Student: What surface does the binder cover? The target is the flagellar secretion chaperone FliS from Simiduia: MQTQKGGELYKQLQLESVVADASPHKLISLLFNHTRAQLKAALVAHQADREAIRRDAISKAVDCLSGLADSLNFDVSSELPYNLHNLYLYMQRTLIGCQRDFSEGKVNEVLSLLETLADAWAQIEQAGNRS
The starting minibinder, of 94 residues, is: MSLDDEIEKLLDKLEELIEEFKKVLKKSPPDKRKEIKKEYAERFAEIIYKALSLIAKKLEKDDDDEDDDIFIKKVLKKLKKAIKAFSEILNEFR

Here is the predicted structure of the unmutated complex.
Amino acid sequence: MQTQKGGELYKQLQLESVVADASPHKLISLLFNHTRAQLKAALVAHQADREAIRRDAISKAVDCLSGLADSLNFDVSSELPYNLHNLYLYMQRTLIGCQRDFSEGKVNEVLSLLETLADAWAQIEQAGNRS
Amino acid sequence: MSLDDEIEKLLDKLEELIEEFKKVLKKSPPDKRKEIKKEYAERFAEIIYKALSLIAKKLEKDDDDEDDDIFIKKVLKKLKKAIKAFSEILNEFR
């Protein structure tokens, strides 16, 4: 049984995935890429002293992480969705903390985790018999 | 057992899985490779994501322990190396 929340990801990204081919694996990859882009935009905005843009980028990253968390299927006999859920929650809490006390170090920590996660996801997608 | 010990054990399992993956693919006929790749990719991802979850637990302590920072960077580097090795096997047995 598929979770219905996979198709109710952040509305903007859902519209983009409809245009680009809405396979569940591609939708998850788009969310990873958008989250990473927003975090990088937040770092650039911080360095440019553009607080409103920085805050907006962090908020969008947190929303993307909520979409990723909502996409998890707990109807399986595996630790995988629980480990991913804990990881997404950590990322969200850390980024929300950055809205009160911004830290480039904390944003870069989240980026490092997210990059490793996205790279591993790409290997699953490659192995999943995409032709 | 400590978080560090759990993470090191997962890194060992990852290395063992990569070696097993290559051996199993070598013994397998080409028409079985797709199923083997899918099975091993799922097992591989489970280990990676569990290791990342434990790293997140270490990071939540908000402890500026230099030894923890060095350990976490080392582990992330090993995870990236393992992901690259796995990808190379996928490409080799395309």

Tutor: Its second and third helices lie across the target's C-terminal helices, over a nonpolar patch including Leu80, Leu84, Leu87, Leu117 and Ala120, bordered by polar residues. All structures and outcomes here are computed, and none is measured. Each design is compared with the parent, the best so far.

Student: What does the binder edit Lys34→Gln do?

Tutor: It is predicted to be harmless, with no gain. Lysine only grazes the target's Ala127; glutamine hydrogen-bonds to that residue's backbone, to no evident benefit.

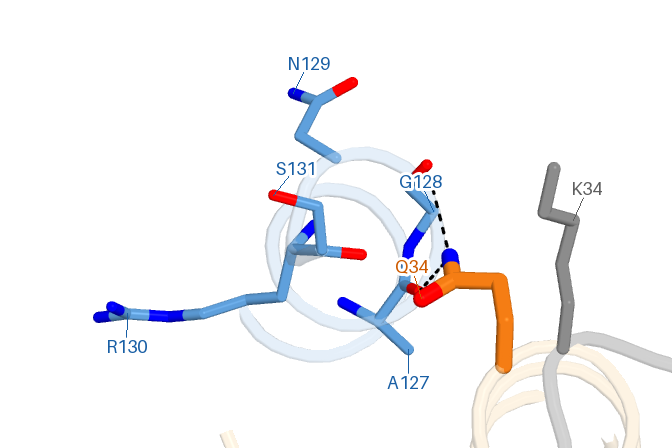
Lys34→Gln near target Ala127, with the old side chain gray, the new orange and target residues blue. These views use one predicted model apiece and draw its polar contacts as dashes; only those that persist from model to model count as bonds in the text.

Student: And Leu52→Glu?

Tutor: The predicted effect is strongly negative. Leucine packs against the target's Leu87, Thr116 and Leu117, while glutamate yields no reliable complex. Burying a charge there is probably too costly.

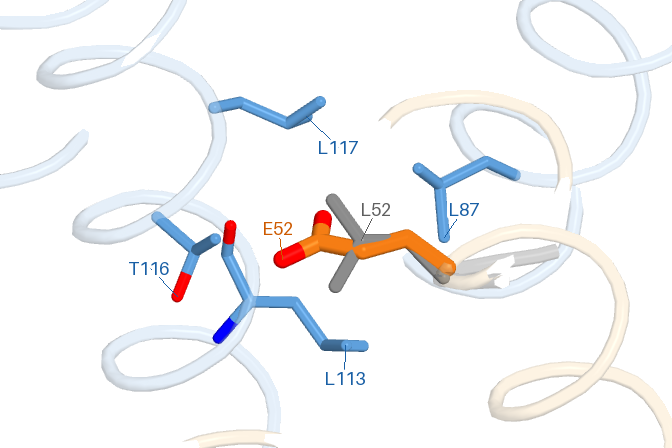
Leu52→Glu beside target Leu87, Thr116 and Leu117.

Student: What about Lys50→Ser?

Tutor: It is predicted to be tolerated, leaving the parent in place. A salt bridge to the target's Glu79 and packing on Asn83 give way to a hydrogen bond with Asn83, so the bridge seems dispensable.

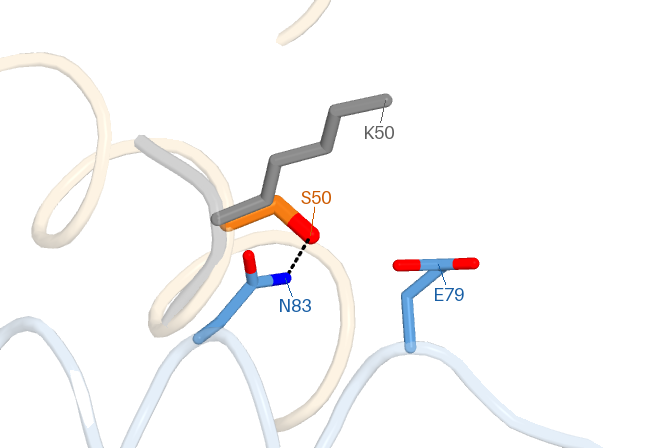
Lys50→Ser with target Glu79 and Asn83.

Student: How does Ser53→Lys fare?

Tutor: It is far inferior by the score. Serine sits against the target's Asn83, and with lysine no dependable pose emerges, perhaps because the long chain lacks room.

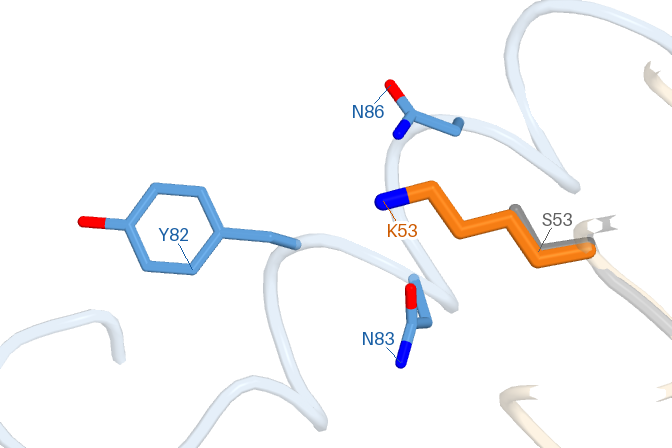
Ser53→Lys laid onto the parent's pose, near target Tyr82, Asn83 and Asn86.

Student: Lys37→Tyr together with Ile83→Lys?

Tutor: The pair is predicted to be very damaging, leaving the pose uncertain. In the parent, Lys37 brushes the target's Ala127, and Ile83 packs on Asp119, Ala120 and Gln123. Losing that packing is a plausible cause, but the edits aren't separated.

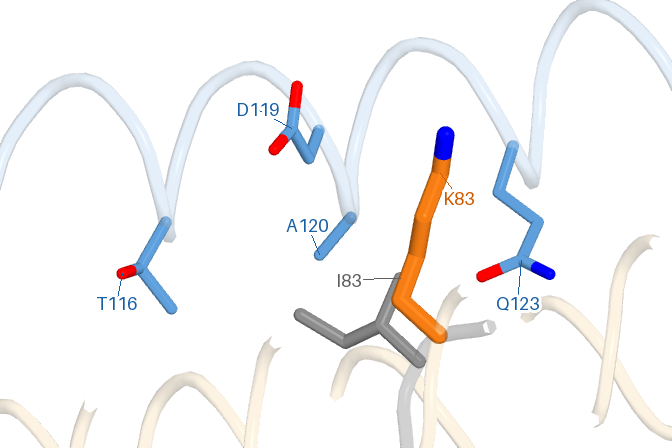
Ile83→Lys by target Asp119, Ala120 and Gln123.

Student: And Glu46→Asp with Glu60→Tyr?

Tutor: They are predicted to be severely harmful, with no trustworthy pose. Glu46 lies lightly against the target's Ser78, Glu79 and Leu80; Glu60 packs on Tyr90 and pairs with Arg93. Tyrosine cannot keep that salt bridge, though either edit could be responsible.

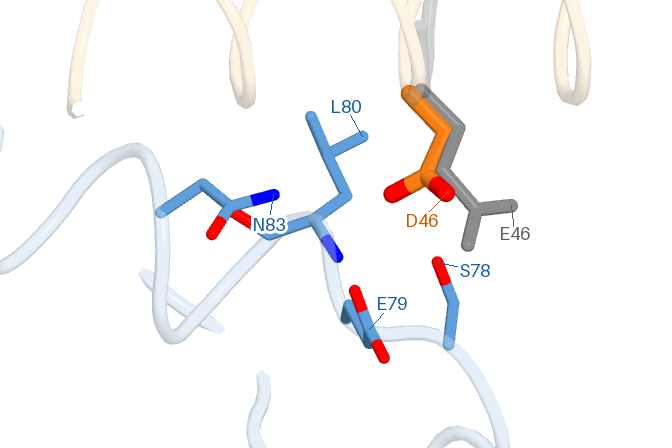
Glu46→Asp near target Ser78, Glu79 and Leu80.

Student: What happens with Ala56→Leu?

Tutor: The design is inferior by the score. Alanine touches the target's Tyr90, and leucine also reaches Asn86 and Leu87. The added bulk may crowd the helices.

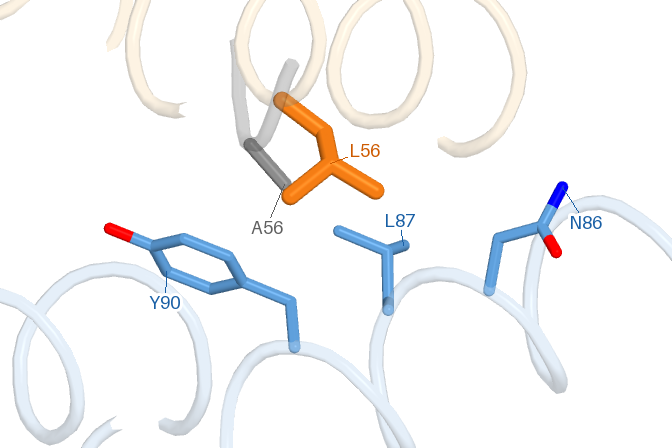
Ala56→Leu against target Asn86, Leu87 and Tyr90.

Student: And Tyr49→Phe?

Tutor: It is predicted to be advantageous and becomes the parent. Both rings pack on the target's Leu80, Leu84, Leu117 and Ala120, but a hydrogen bond to Trp121's backbone is replaced by packing on Trp121. This greasy pocket apparently prefers a ring without a hydroxyl, which is costly to strip of water.

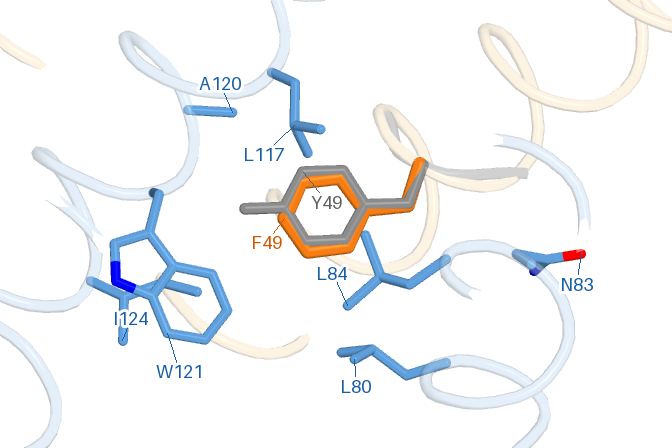
Tyr49→Phe among target Leu80, Leu84, Leu117, Ala120 and Trp121.

Student: What does Leu90→Phe do?

Tutor: Its predicted effect is negative. Leucine rests on the target's Gln123, Gln126 and Ala127. Phenylalanine loses Gln123, as does the binder's Ile83, suggesting the flat ring fits less well.

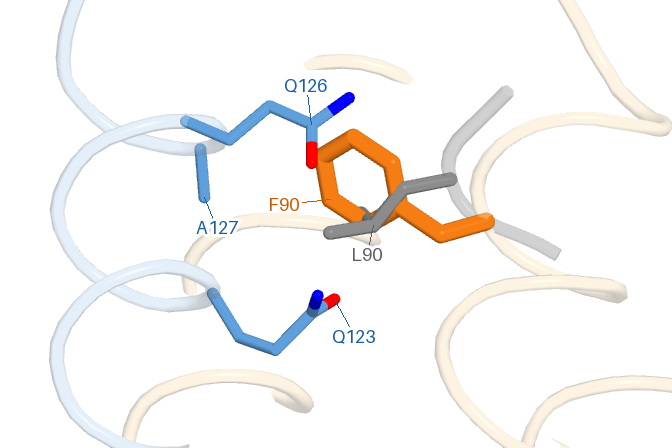
Leu90→Phe by target Gln123, Gln126 and Ala127.

Student: How about Lys80→Asn?

Tutor: That is predicted to be harmful. Lysine packs on the target's Glu115 and forms a salt bridge with it. Asparagine, shorter and neutral, hydrogen-bonds to Thr116 instead, seemingly a poor exchange.

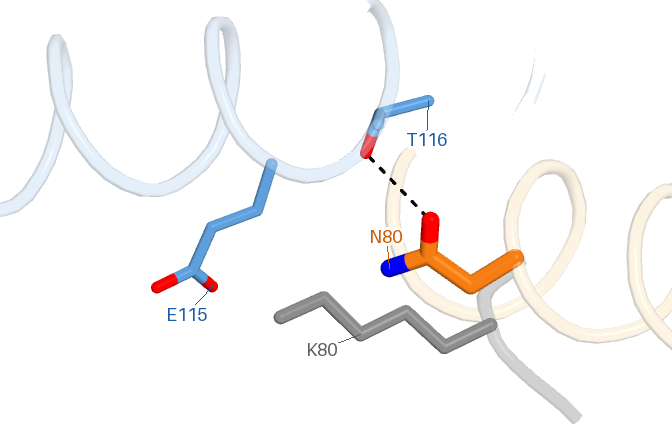
Lys80→Asn with target Glu115 and Thr116.

Student: And Glu46→Phe?

Tutor: By the score, it is greatly inferior. Glutamate skims the target's Ser78, Glu79 and Leu80, whereas the ring packs on Glu79. The binder also loses Ser53's hydrogen bond to Asn83 and Phe86's contact with Gln123, so bulk at this polar edge may shift it.

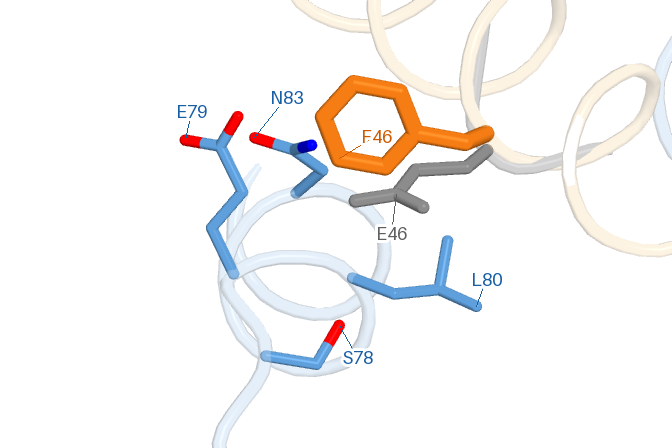
Glu46→Phe near target Ser78, Glu79 and Leu80.

Student: What of Lys34→Ser with Phe49→Tyr?

Tutor: Together they are predicted to be damaging. Lysine's faint contacts with the target's Ala127, Gly128 and Arg130 shrink to Arg130 alone, and tyrosine again trades packing on Trp121 for a backbone hydrogen bond. That fits the earlier preference for phenylalanine, though serine may contribute.

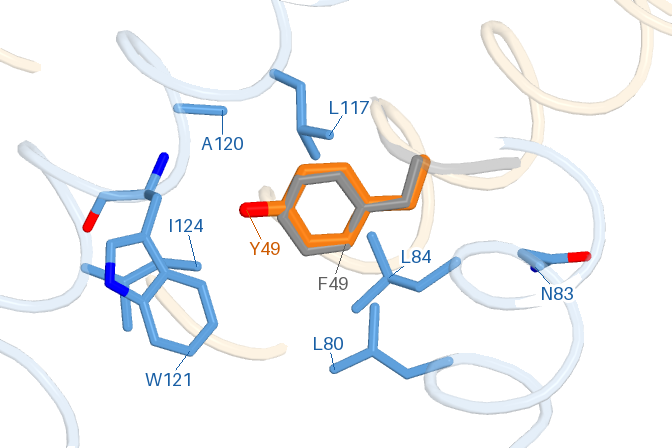
Phe49→Tyr among target Leu80, Leu84, Leu117 and Trp121.

Student: Arg94→Gln?

Tutor: The predicted effect is neutral. The binder's terminal arginine has no lasting contact, and glutamine merely brushes the target's Arg130, so little seems at stake.

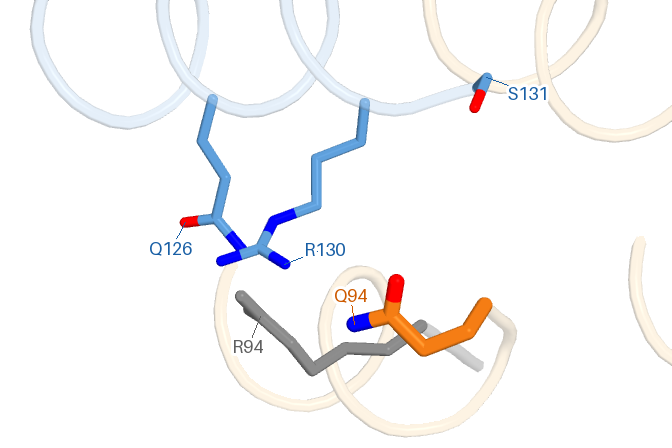
Arg94→Gln near target Gln126, Arg130 and Ser131.

Student: What does Ile83→Thr do?

Tutor: It is predicted to be harmful. Threonine keeps the target's Asp119 and Gln123 but loses Ala120, which likely needs a larger nonpolar partner.

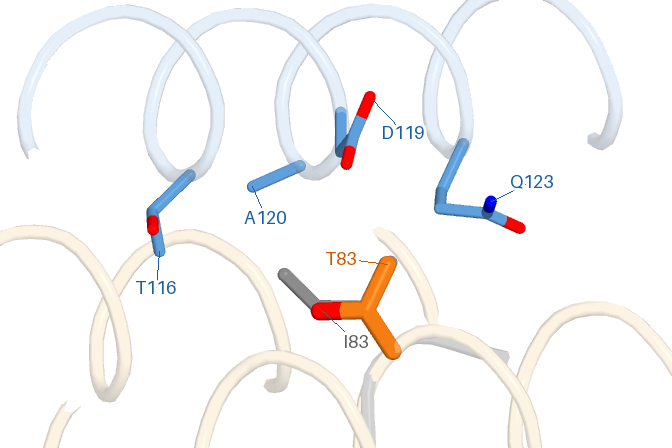
Ile83→Thr by target Asp119, Ala120 and Gln123.

Student: And Ala56→Trp?

Tutor: Here the predicted effect is heavily negative. Tryptophan leaves the target's Tyr90 for Asn86 and Leu87, while the binder's Leu52 loses Leu87 and its Lys50 loses Glu79 and Asn83. Alanine, leucine and tryptophan fare progressively worse, suggesting a tight space.

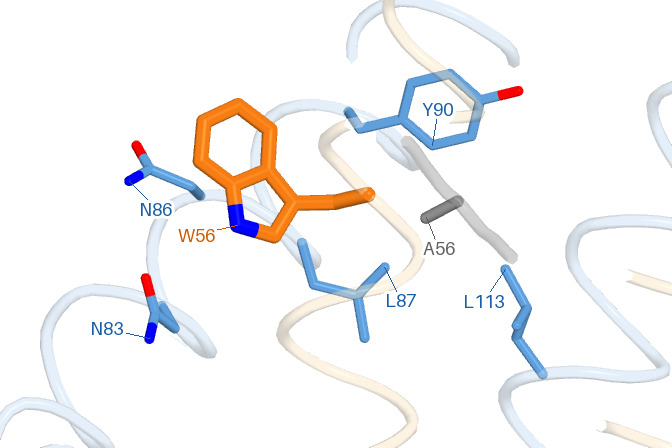
Ala56→Trp against target Asn86, Leu87 and Tyr90.

Student: How does Ile72→Val fare?

Tutor: It is superior by the score and is carried forward. Neither residue, on the binder's third helix, holds a contact with the target. The binder's Leu59 gains packing on the target's Glu109, but the contacts don't really explain the result.

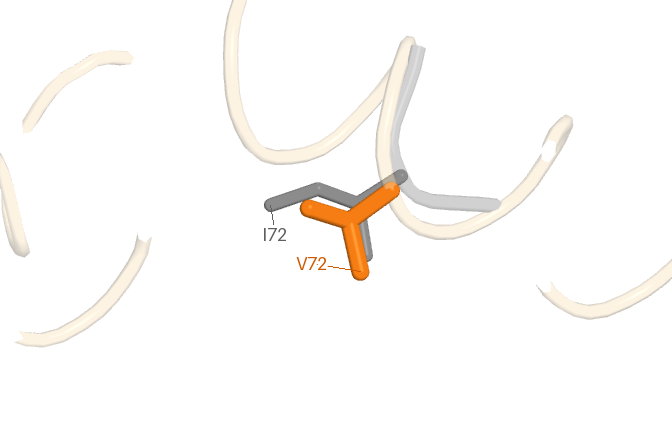
Ile72→Val, with no target residue close enough to draw.

Student: Ile55→Tyr with Glu60→Asp?

Tutor: The pair is predicted to be tolerated, without improving on the parent. Tyrosine packs on the target's Leu113, which isoleucine only grazes in this parent. Aspartate keeps both Tyr90 and the salt bridge to Arg93, so a shorter acid appears to suffice in this combination.

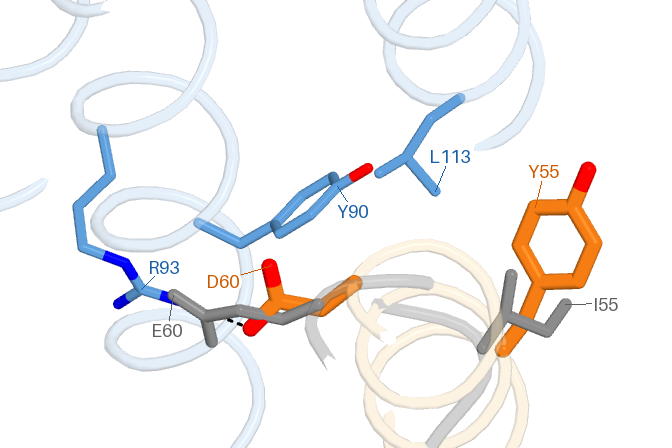
Glu60→Asp and Ile55→Tyr with target Tyr90, Arg93 and Leu113.

Student: And Lys34→Arg with Lys38→Ile?

Tutor: These are predicted to be helpful, and both join the parent. The lysines make only glancing contacts near the target's C-terminus. Arginine hydrogen-bonds to the target's Gly128 backbone and packs on Gly128 and Arg130, despite the like charge, while isoleucine covers Ala127 and Gly128. Closer packing may explain the gain, but neither edit can be credited alone.

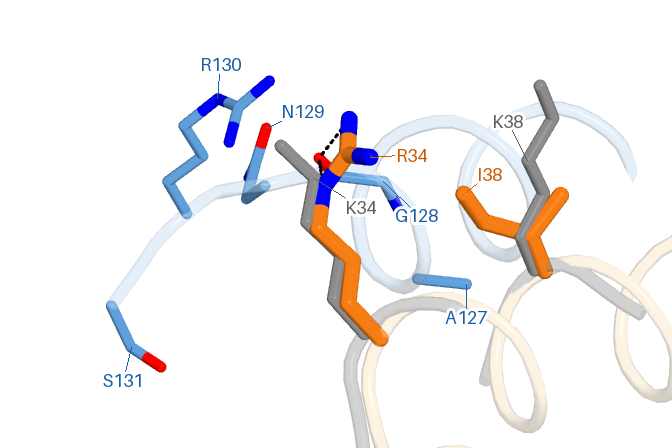
Lys34→Arg and Lys38→Ile by target Ala127, Gly128 and Arg130.

Student: What about Lys50→His?

Tutor: It is level by the score, so lysine stays. Histidine keeps the packing on the target's Asn83 and gives up Glu79. As with serine, that salt bridge seems to matter little.

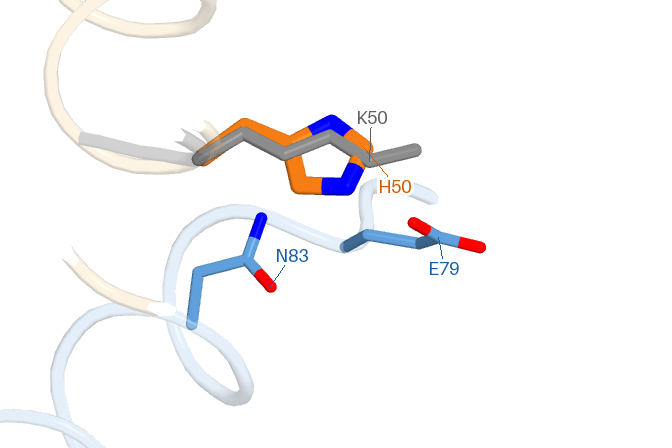
Lys50→His with target Glu79 and Asn83.

Student: Which design is best overall?

Tutor: The one carrying Lys34→Arg, Lys38→Ile, Tyr49→Phe and Ile72→Val. It is far superior to the start by the score, with a confidently predicted interface. Its sequence is: MSLDDEIEKLLDKLEELIEEFKKVLKKSPPDKRREIKIEYAERFAEIIFKALSLIAKKLEKDDDDEDDDIFVKKVLKKLKKAIKAFSEILNEFR

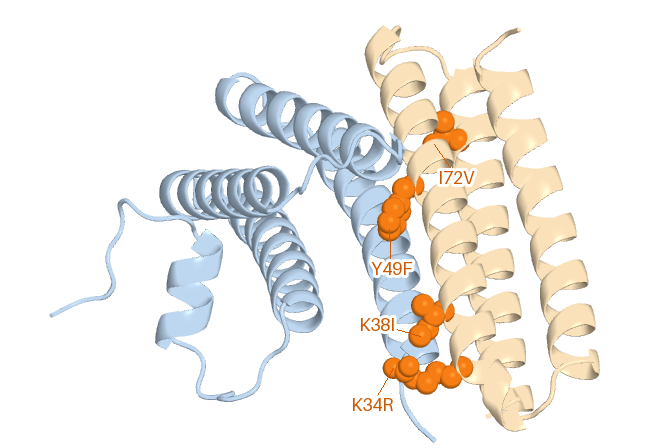
The final complex, with the target pale blue, the binder pale orange and side chains differing from the start as orange spheres.

Student: So what does this target want from a binder?

Tutor: The predictions favor a nonpolar center: binder Phe49 in the pocket of target Leu80, Leu84, Leu117 and Trp121, binder Leu52 on target Leu87, and binder Ile83 on target Ala120. They favor small residues at binder positions 53 and 56, and leucine over phenylalanine at 90.

At the rim, they favor binder Lys80 facing target Glu115, and the Arg34 and Ile38 pair against the target's C-terminal end. An acid at binder position 60 keeps the bridge to target Arg93, though its value isn't isolated, while positions 50 and 94 look permissive. Valine at 72 is favored for unclear reasons.

They disfavor charge at binder position 52, a hydroxyl on the ring at 49, a small polar residue at 83, and bulk at 46, 53 or 56. On this surface, an extra contact or hydrogen bond does not by itself improve predicted binding.